Biochemist: Here are the two sequences. The target is a nucleotidyltransferase domain-containing protein from Hydrogenimonas thermophila, and the binder is a 63-residue minibinder.
Target: MFYEKSRIYGTTKKLDIETLKKFFNDKRLSFVKVALLFGSRAEGKEHLRSDYDFALLMDEKADDGWGVKAKAYDLIGEIFDLDECDFDIVDLSCANSCIIDSIKDSFIILKGSEDEVSRVFTKYNK
Starting binder: NPPRLRINIVVRRKEDGFKIYVFATENHRLLETAYAESEEELREVVAYLRRKYGADDAPVRIY

This is the structural model for those sequences.
């Protein structure tokens, strides 16, 4: 049985796309090379407690990627002023094909060039 | 028997303690976080998390 975090009480802080782009340009997030917003907030279908779903390509070689993922949670929480229950991170370097397919159907680029993003999705196409 | 779940425990050193992240190994999702103010408390929190998830052999990485 898996346990999942989610916001039970209150509302998730509202951050517009321009603000999210500015926040991802913080120097402390320089190891994040591509950042995509996907899910309900990218589709305009969010409710007051909806998470921010971020898909990240990160340039870090900590162990099995666990260290860099924890670092991203820590810094995004601090820089964006979000609780851990308000966002989720998908690591684009190791996401399964089902997750990748759902992201590439509907996403907003927060950081990275269109070429960089295209190369990420081309990696999972045959 | 309590459910078993494979987890990875990641610890980040902070100025006044340790921030602990519990990830599910299967899908890499963050399950919960915790905080410890000392190395002794960190050991207690890790032991608790291992029991909670039925994961006596859960790896711990400290950064």
């Amino acid at each position: 049985m898996f346990y999942e975090k989610s916001r039970i009480y209150g509302t998730t802080k509202k951050l517009d796309i321009e603000t999210l782009k500015k926040f991802f340009n913080d120097k402390r997030l320089s190891f994040v090379k591509v950042a995509l917003l996907f899910g309900s907030r990218a589709e305009g279908k969010e409710h007051l407690r909806s998470d921010y779903d971020f898909a990240l390509l990160m340039d870090e070689k900590a162990d099995d990627g666990w260290g860099v993922k924890a670092k991203a949670y820590d810094l995004i929480g601090e820089i964006f002023d979000l609780d851990e229950c308000d966002f989720d991170i998908v690591d684009l370097s190791c996401a399964n094909s089902c997750i990748i397919d759902s992201i590439k159907d509907s996403f907003i680029i927060l950081k990275g060039s269109e070429d960089e993003v295209s190369r990420v999705f081309t990696k999972y196409n045959k | 028997n309590p459910p078993r779940l494979r987890i990875n425990i990641v610890v980040r050193r902070k100025e006044d303690g340790f921030k602990i992240y519990v990830f599910a190994t299967e899908n890499h999702r963050l399950l919960e976080t915790a905080y410890a103010e000392s190395e002794e408390e960190l050991r207690e929190v890790v032991a608790y998390l291992r029991r909670k998830y039925g994961a006596d052999d859960a790896p711990v990485r400290i950064y």
Where on the target does the binder sit?

Structural biologist: Mostly on helical residues: W66, G67, K69, A70, K71, Y73, D74 and E84. Around them lie D88 on a strand and F2, Y3, E4, K5, D64 and C94 in loops. So the site offers aromatic and small nonpolar surface with acidic residues close by. The binder meets it largely with strands 1 and 2 and the loop after strand 2. Bear in mind that both the structures and the verdicts on binding are computed, not measured.

Biochemist: Start with V10L, Y21E and L30I together, on strand 1, strand 2 and the loop. Does this make the predicted association less stable?

Structural biologist: Yes, much less stable by prediction, so the template stays. In the template, V10 lies against W66 and A70, Y21 against A70 and Y73, and L30 against K5, Y73 and E84. The variant gives no trustworthy pose, so there are no new contacts to compare. A plausible culprit is Y21E, which puts a negative charge where an aromatic ring met nonpolar surface, but the three substitutions aren't separated.

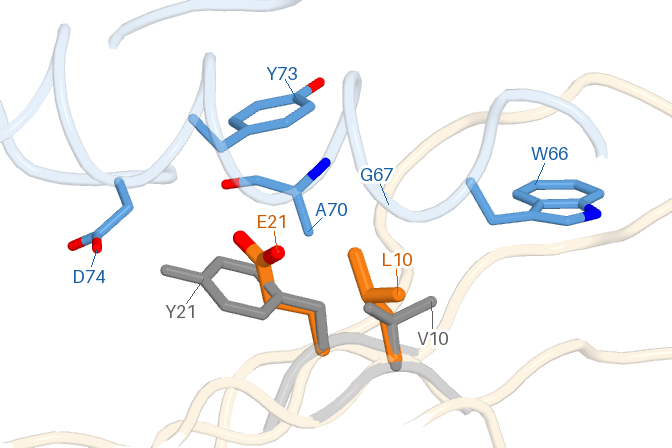
V10L and Y21E laid onto the earlier design's pose, near target residues W66, G67, A70, Y73 and D74, with old side chains gray, new ones orange and the target's blue. Here and below, any dashes link polar atoms that lie close in one sampled model; some don't hold up in repeat predictions, and the text doesn't count them.

Biochemist: Next, N8I alone, on strand 1. How does its predicted affinity compare with the template's?

Structural biologist: It is predicted to outperform the template, and it becomes the new one. N8 already touches W66, and I8 keeps that contact, while the binder's T25 now reaches W66 too. The likely reason is polarity: a greasy side chain suits the tryptophan better than an amide does.

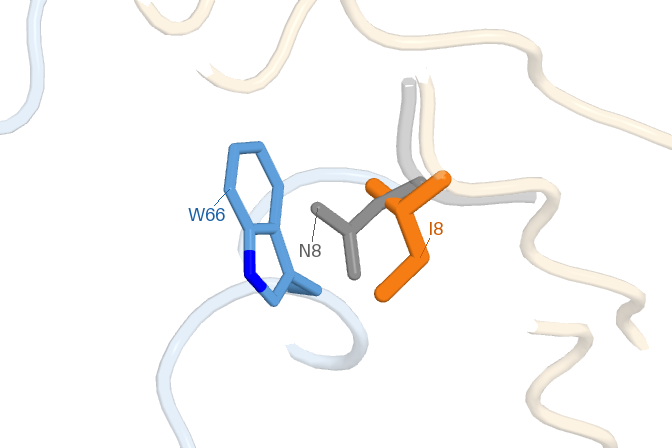
N8I beside target residue W66.

Biochemist: Say we engineer P3L into the loop near the N-terminus. Predicted gain, loss, or no real change?

Structural biologist: No real change is predicted, and the template is kept. P3 touches the target's Y3, but L3 finds no lasting partner, and the binder's L5 and Y53 let go of Y3 as well. Losing all that at no predicted cost suggests that contact with Y3 contributes little here.

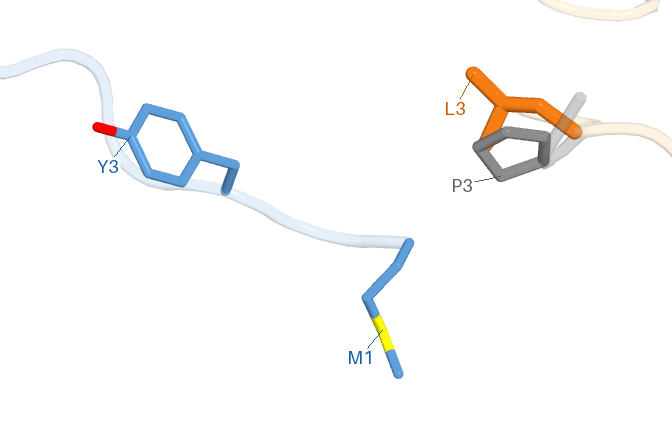
P3L near target residues M1 and Y3.

Biochemist: Then L5I, in the same loop. Is the association predicted to be less stable?

Structural biologist: No, its predicted stability is about the same, so the template stands. Both L5 and I5 rest on Y3, and the binder's H28 picks up C94. Leucine and isoleucine are equally nonpolar and the same size, which probably explains the small effect.

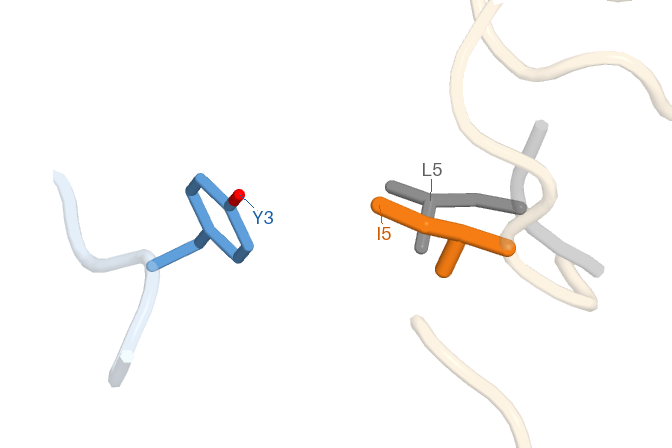
L5I beside target residue Y3.

Biochemist: How does T25L, in the loop after strand 2, compare with the template in predicted affinity?

Structural biologist: It matches the template closely by prediction, and isn't carried forward. Residue 25 touches W66 as threonine and as leucine. L5 and Y53 lose Y3, again without a predicted penalty. The extra nonpolar bulk apparently adds little, perhaps because W66 is already well covered.

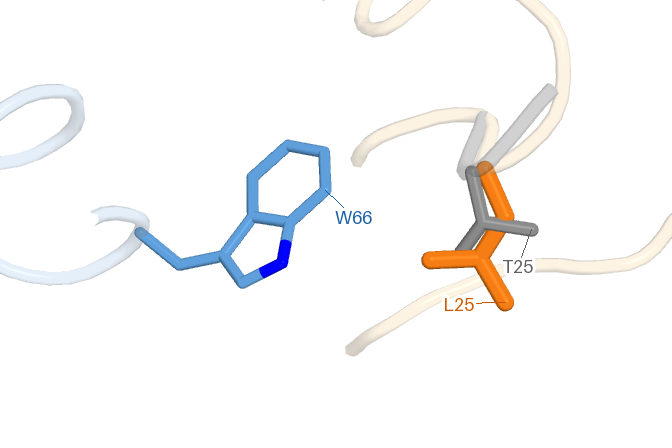
T25L beside target residue W66.

Biochemist: Y53M, on helix 1: a predicted gain, a loss, or neither?

Structural biologist: Neither; predicted binding is about level, and the template remains. Y53 lies against the target's Y3, whereas M53 has no stable contact. This single substitution suggests that the tyrosine's contact is dispensable.

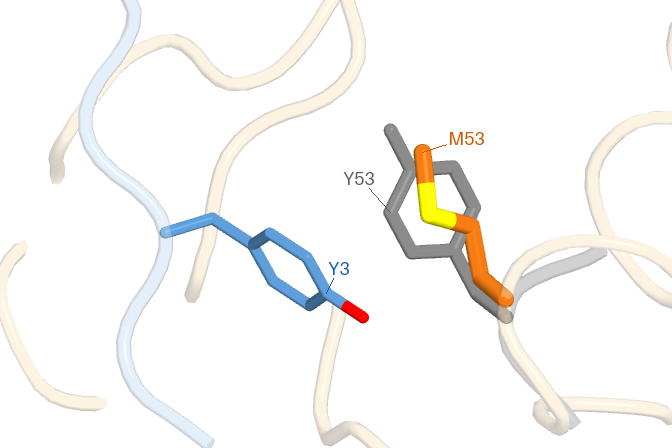
Y53M near target residue Y3.

Biochemist: Now three together: R12F on strand 1, with Y21F and A24D on strand 2. Does the predicted association weaken?

Structural biologist: No, it is predicted to hold about steady, and the template is unchanged. R12 lies along A70, K71 and D74 and forms a salt bridge with D74. F12 keeps the packing but not the salt bridge. F21 keeps Y21's contacts with A70, Y73 and D74, and residue 24 only grazes W66 either way. The binder's K19 now pairs with D74, which may offset the charge lost at position 12, while L5 and Y53 leave Y3.

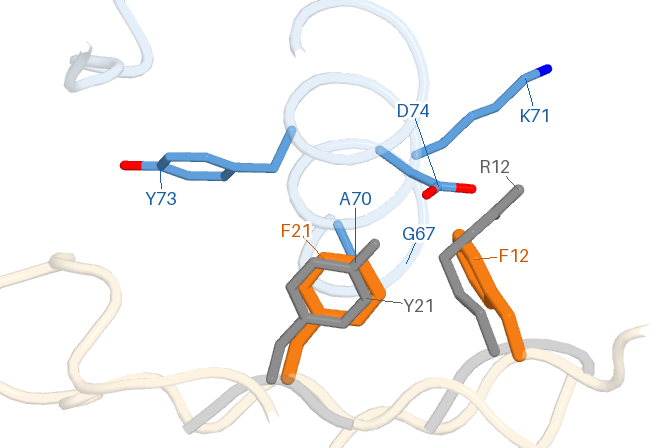
R12F and Y21F near target residues G67, A70, K71, Y73 and D74.

Biochemist: I'd like to see R12H, F23Q and R61H set against the template, on strands 1, 2 and 4. What is the predicted affinity?

Structural biologist: It falls far short of the template by prediction, so nothing is carried forward. The template has R12 on A70, K71 and D74, F23 against W66, K69, A70 and Y73, and R61 in a salt bridge with D64. No reliable pose emerges for the variant. Histidine is mostly uncharged at neutral pH, so two salt bridges are probably weakened while a polar glutamine replaces an aromatic ring. Which change matters most can't be told.

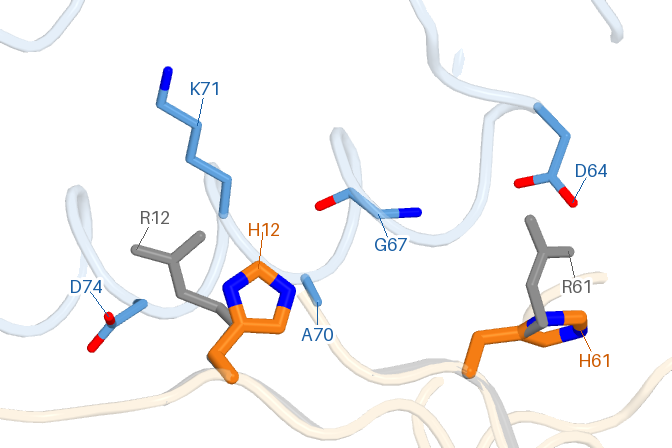
R12H and R61H laid onto the earlier design's pose, near target residues D64, G67, A70, K71 and D74.

Biochemist: Take R12K by itself. Predicted gain, loss, or no real change?

Structural biologist: A loss is predicted, a clear one, and the template keeps its arginine. K12 still forms the salt bridge with D74, but the packing on A70, K71 and D74 is gone. H28 gains a touch on C94. The inference is that charge alone isn't enough at position 12; the side chain also has to cover surface.

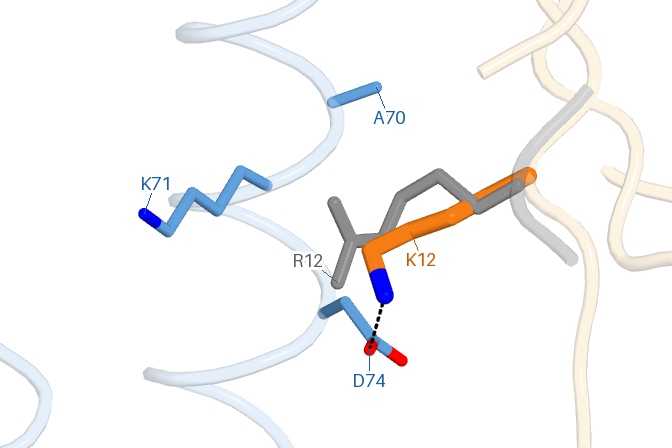
R12K near target residues A70, K71 and D74.

Biochemist: Then Y21F on strand 2, T33V on strand 3 and Y63Q in the C-terminal loop. Is the predicted association less stable?

Structural biologist: No, it is predicted to be more stable, and all three substitutions enter the template. F21 keeps the contacts with A70, Y73 and D74, and V33 stays on E84. Y63's side chain hydrogen-bonds to D64 and to the backbone of G67; Q63 keeps only the G67 bond, along with its packing there. K19 gains a salt bridge with D74. Shedding hydroxyls at 21 and 33 may suit these packed positions, but the trio can't be split.

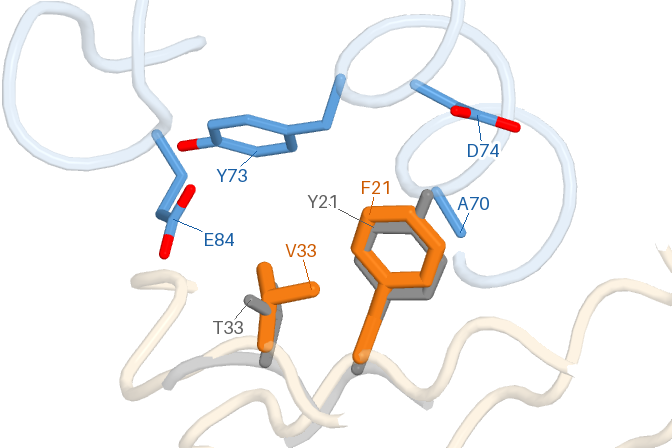
Y21F and T33V near target residues A70, Y73, D74 and E84.

Biochemist: How does the combination of R12P, A24L and N27Y, on strand 1, strand 2 and the following loop, compare in predicted affinity?

Structural biologist: It is predicted to be far weaker than the template, which stays. R12 has its packing and salt bridge to lose, whereas A24 and N27 only graze W66 and F2. The variant's pose can't be trusted, so its contacts are unknown. Proline fits poorly within a strand, which makes R12P a reasonable suspect, though not a proven one.

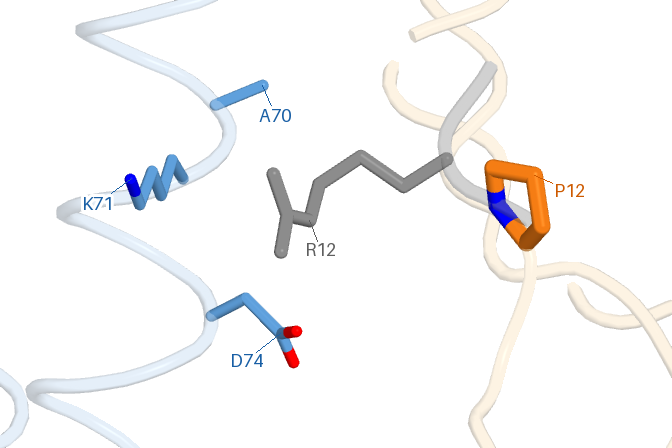
R12P near target residues A70, K71 and D74.

Biochemist: Suppose we try R12K again, now with F23K and L30V. Predicted gain, loss, or neither?

Structural biologist: A large loss is predicted, and the template holds. The binder settles in a different pose: K12 packs on Y9, E84 and C85 and pairs with D83 and E84, K23 pairs with E84, and V30 keeps only Y73. New salt bridges evidently don't compensate. F23K probably hurts by placing a charge where a ring lay against W66, A70 and Y73, but the three changes remain entangled.

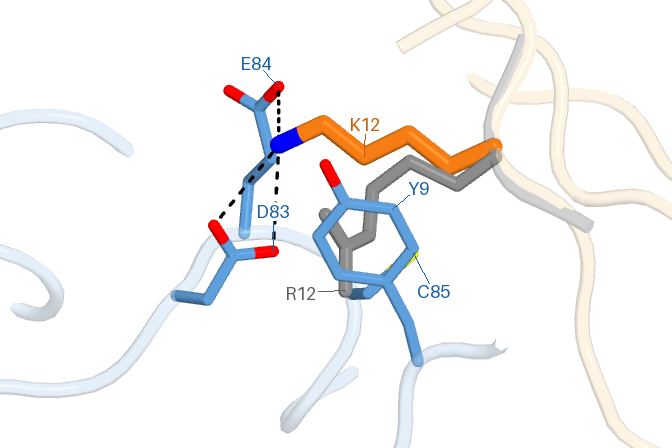
R12K, with the old binder laid onto the new pose, near target residues Y9, D83, E84 and C85.

Biochemist: Consider P3L, R12L and A24S together. Does the predicted association become less stable?

Structural biologist: No, more stable by prediction, and all three join the template. L3 packs on the target's Y3, where P3 had touched M1. L12 gives up the salt bridge and K71 but stays against A70 and D74. S24 still only brushes W66, and Q63 loses its hydrogen bond to G67's backbone. Perhaps a nonpolar side chain at 12 is enough for A70, with K14 and K19 available for D74. Credit can't be assigned within the set, though P3L alone made no real difference earlier.

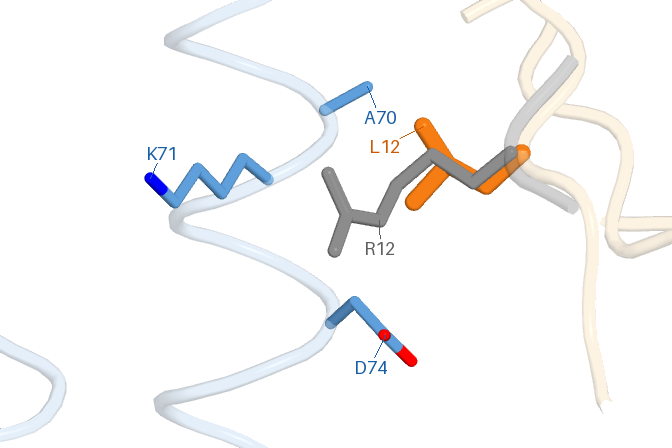
R12L near target residues A70, K71 and D74.

Biochemist: How do L3F, F23V and R61F together compare with this template in predicted affinity?

Structural biologist: They fall far short by prediction, so the template is untouched. It has L3 on Y3, F23 on W66, K69, A70 and Y73, and R61 paired with D64. The variant yields no dependable pose. Valine is much smaller than phenylalanine, and R61F removes a charge facing an acid; either could contribute.

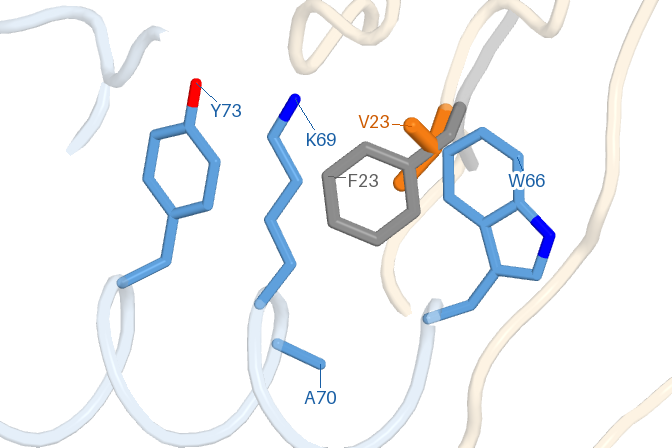
F23V near target residues W66, K69, A70 and Y73.

Biochemist: L5I again, on the current template: predicted gain, loss, or no real change?

Structural biologist: No real change is predicted, and L5 stays. This time I5 loses its hold on Y3 altogether, yet the prediction barely moves. That fits the earlier hint that this contact carries little weight.

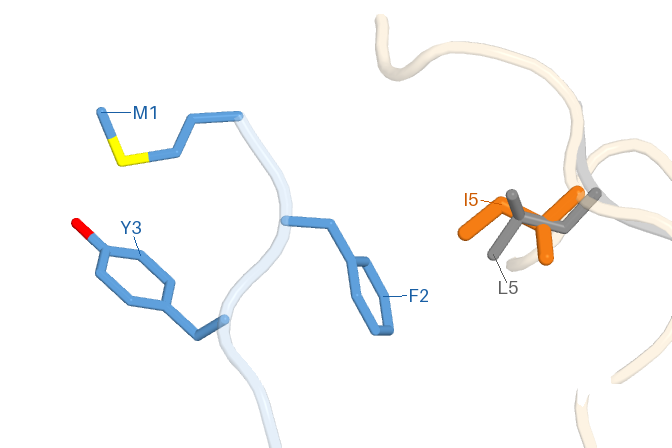
L5I near target residues M1, F2 and Y3.

Biochemist: What about F23I, L30Y and Q63L? Is the association predicted to be less stable?

Structural biologist: Yes, far less stable by prediction, and the template remains. I23 keeps W66 but loses K69, A70 and Y73. Y30 packs on K69, Y73 and I89, and its side chain hydrogen-bonds to K69's backbone, but K5 and E84 are lost. L63 stays on G67. H28 touches K69 and C94 but loses its own backbone's hydrogen bond to K69, while L12 adds K71. The smaller, ringless isoleucine probably covers too little, though L30Y may share the blame.

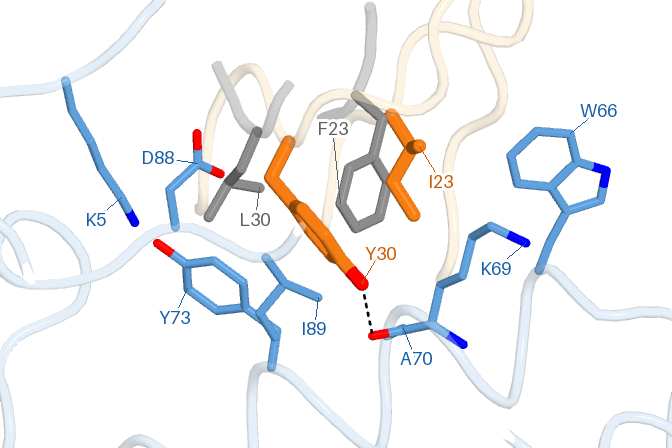
L30Y and F23I near target residues K5, W66, K69, A70, Y73, D88 and I89.

Biochemist: And F23W on its own, how does it compare in predicted affinity?

Structural biologist: It is predicted to be far weaker, so F23 stays. W23 touches the same four residues, W66, K69, A70 and Y73; the only listed loss is L30's contact with E84. The contacts don't really explain so large a drop. Tryptophan's greater bulk may fit badly, but that is a guess.

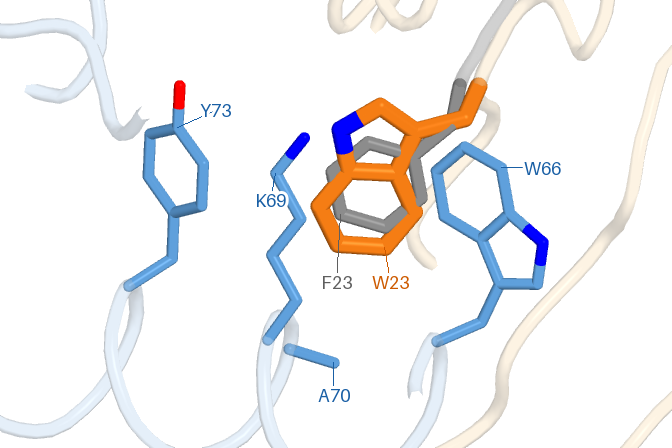
F23W near target residues W66, K69, A70 and Y73.

Biochemist: Which design comes out best, then?

Structural biologist: The template that F23W was tested on. It carries P3L, N8I, R12L, Y21F, A24S, T33V and Y63Q, and is predicted to bind far better than the starting design.
Final binder: NPLRLRIIIVVLRKEDGFKIFVFSTENHRLLEVAYAESEEELREVVAYLRRKYGADDAPVRIQ

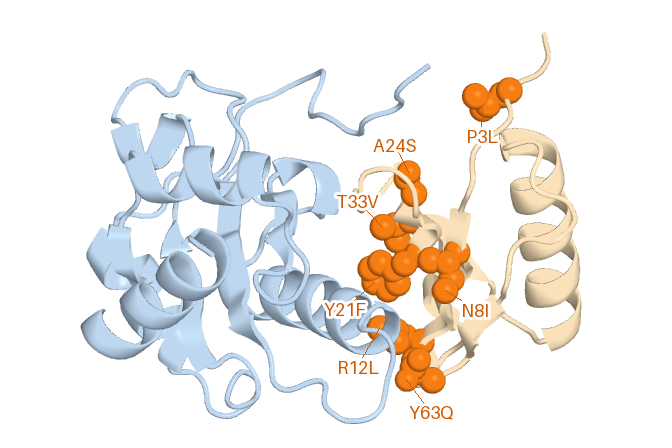
The whole final complex, with the target pale blue, the binder pale orange and the side chains that differ from the start as orange spheres.

Biochemist: So what does this target want from a binder?

Structural biologist: The predictions favor a nonpolar face on strands 1 and 2, laid over W66, A70 and Y73. Position 23 is the most demanding: it wants phenylalanine. Tryptophan alone is predicted to cost a lot, and glutamine, lysine, valine and isoleucine all appear in sets that fare far worse. Position 8 favors isoleucine over asparagine against W66, the clearest single gain.

Position 12 needs a side chain that covers A70. Arginine and leucine both serve, while lysine keeps the charge, loses the packing and is predicted to be weaker. Phenylalanine at 21 and valine at 33 look suitable, but only as part of a set, and a glutamate at 21 is best avoided on the same limited evidence.

Around that face, basic residues suit the acidic rim: K14 and K19 near D74, K19 also near E84, R29 with E4 and D88, and R61 with D64. Of these only R61 was varied, always alongside F23, so its own worth is unsettled. L30 is also worth keeping, though it too changed only within sets. The contacts with Y3 from positions 5 and 53 look expendable, so those are the places to spend freedom on other needs.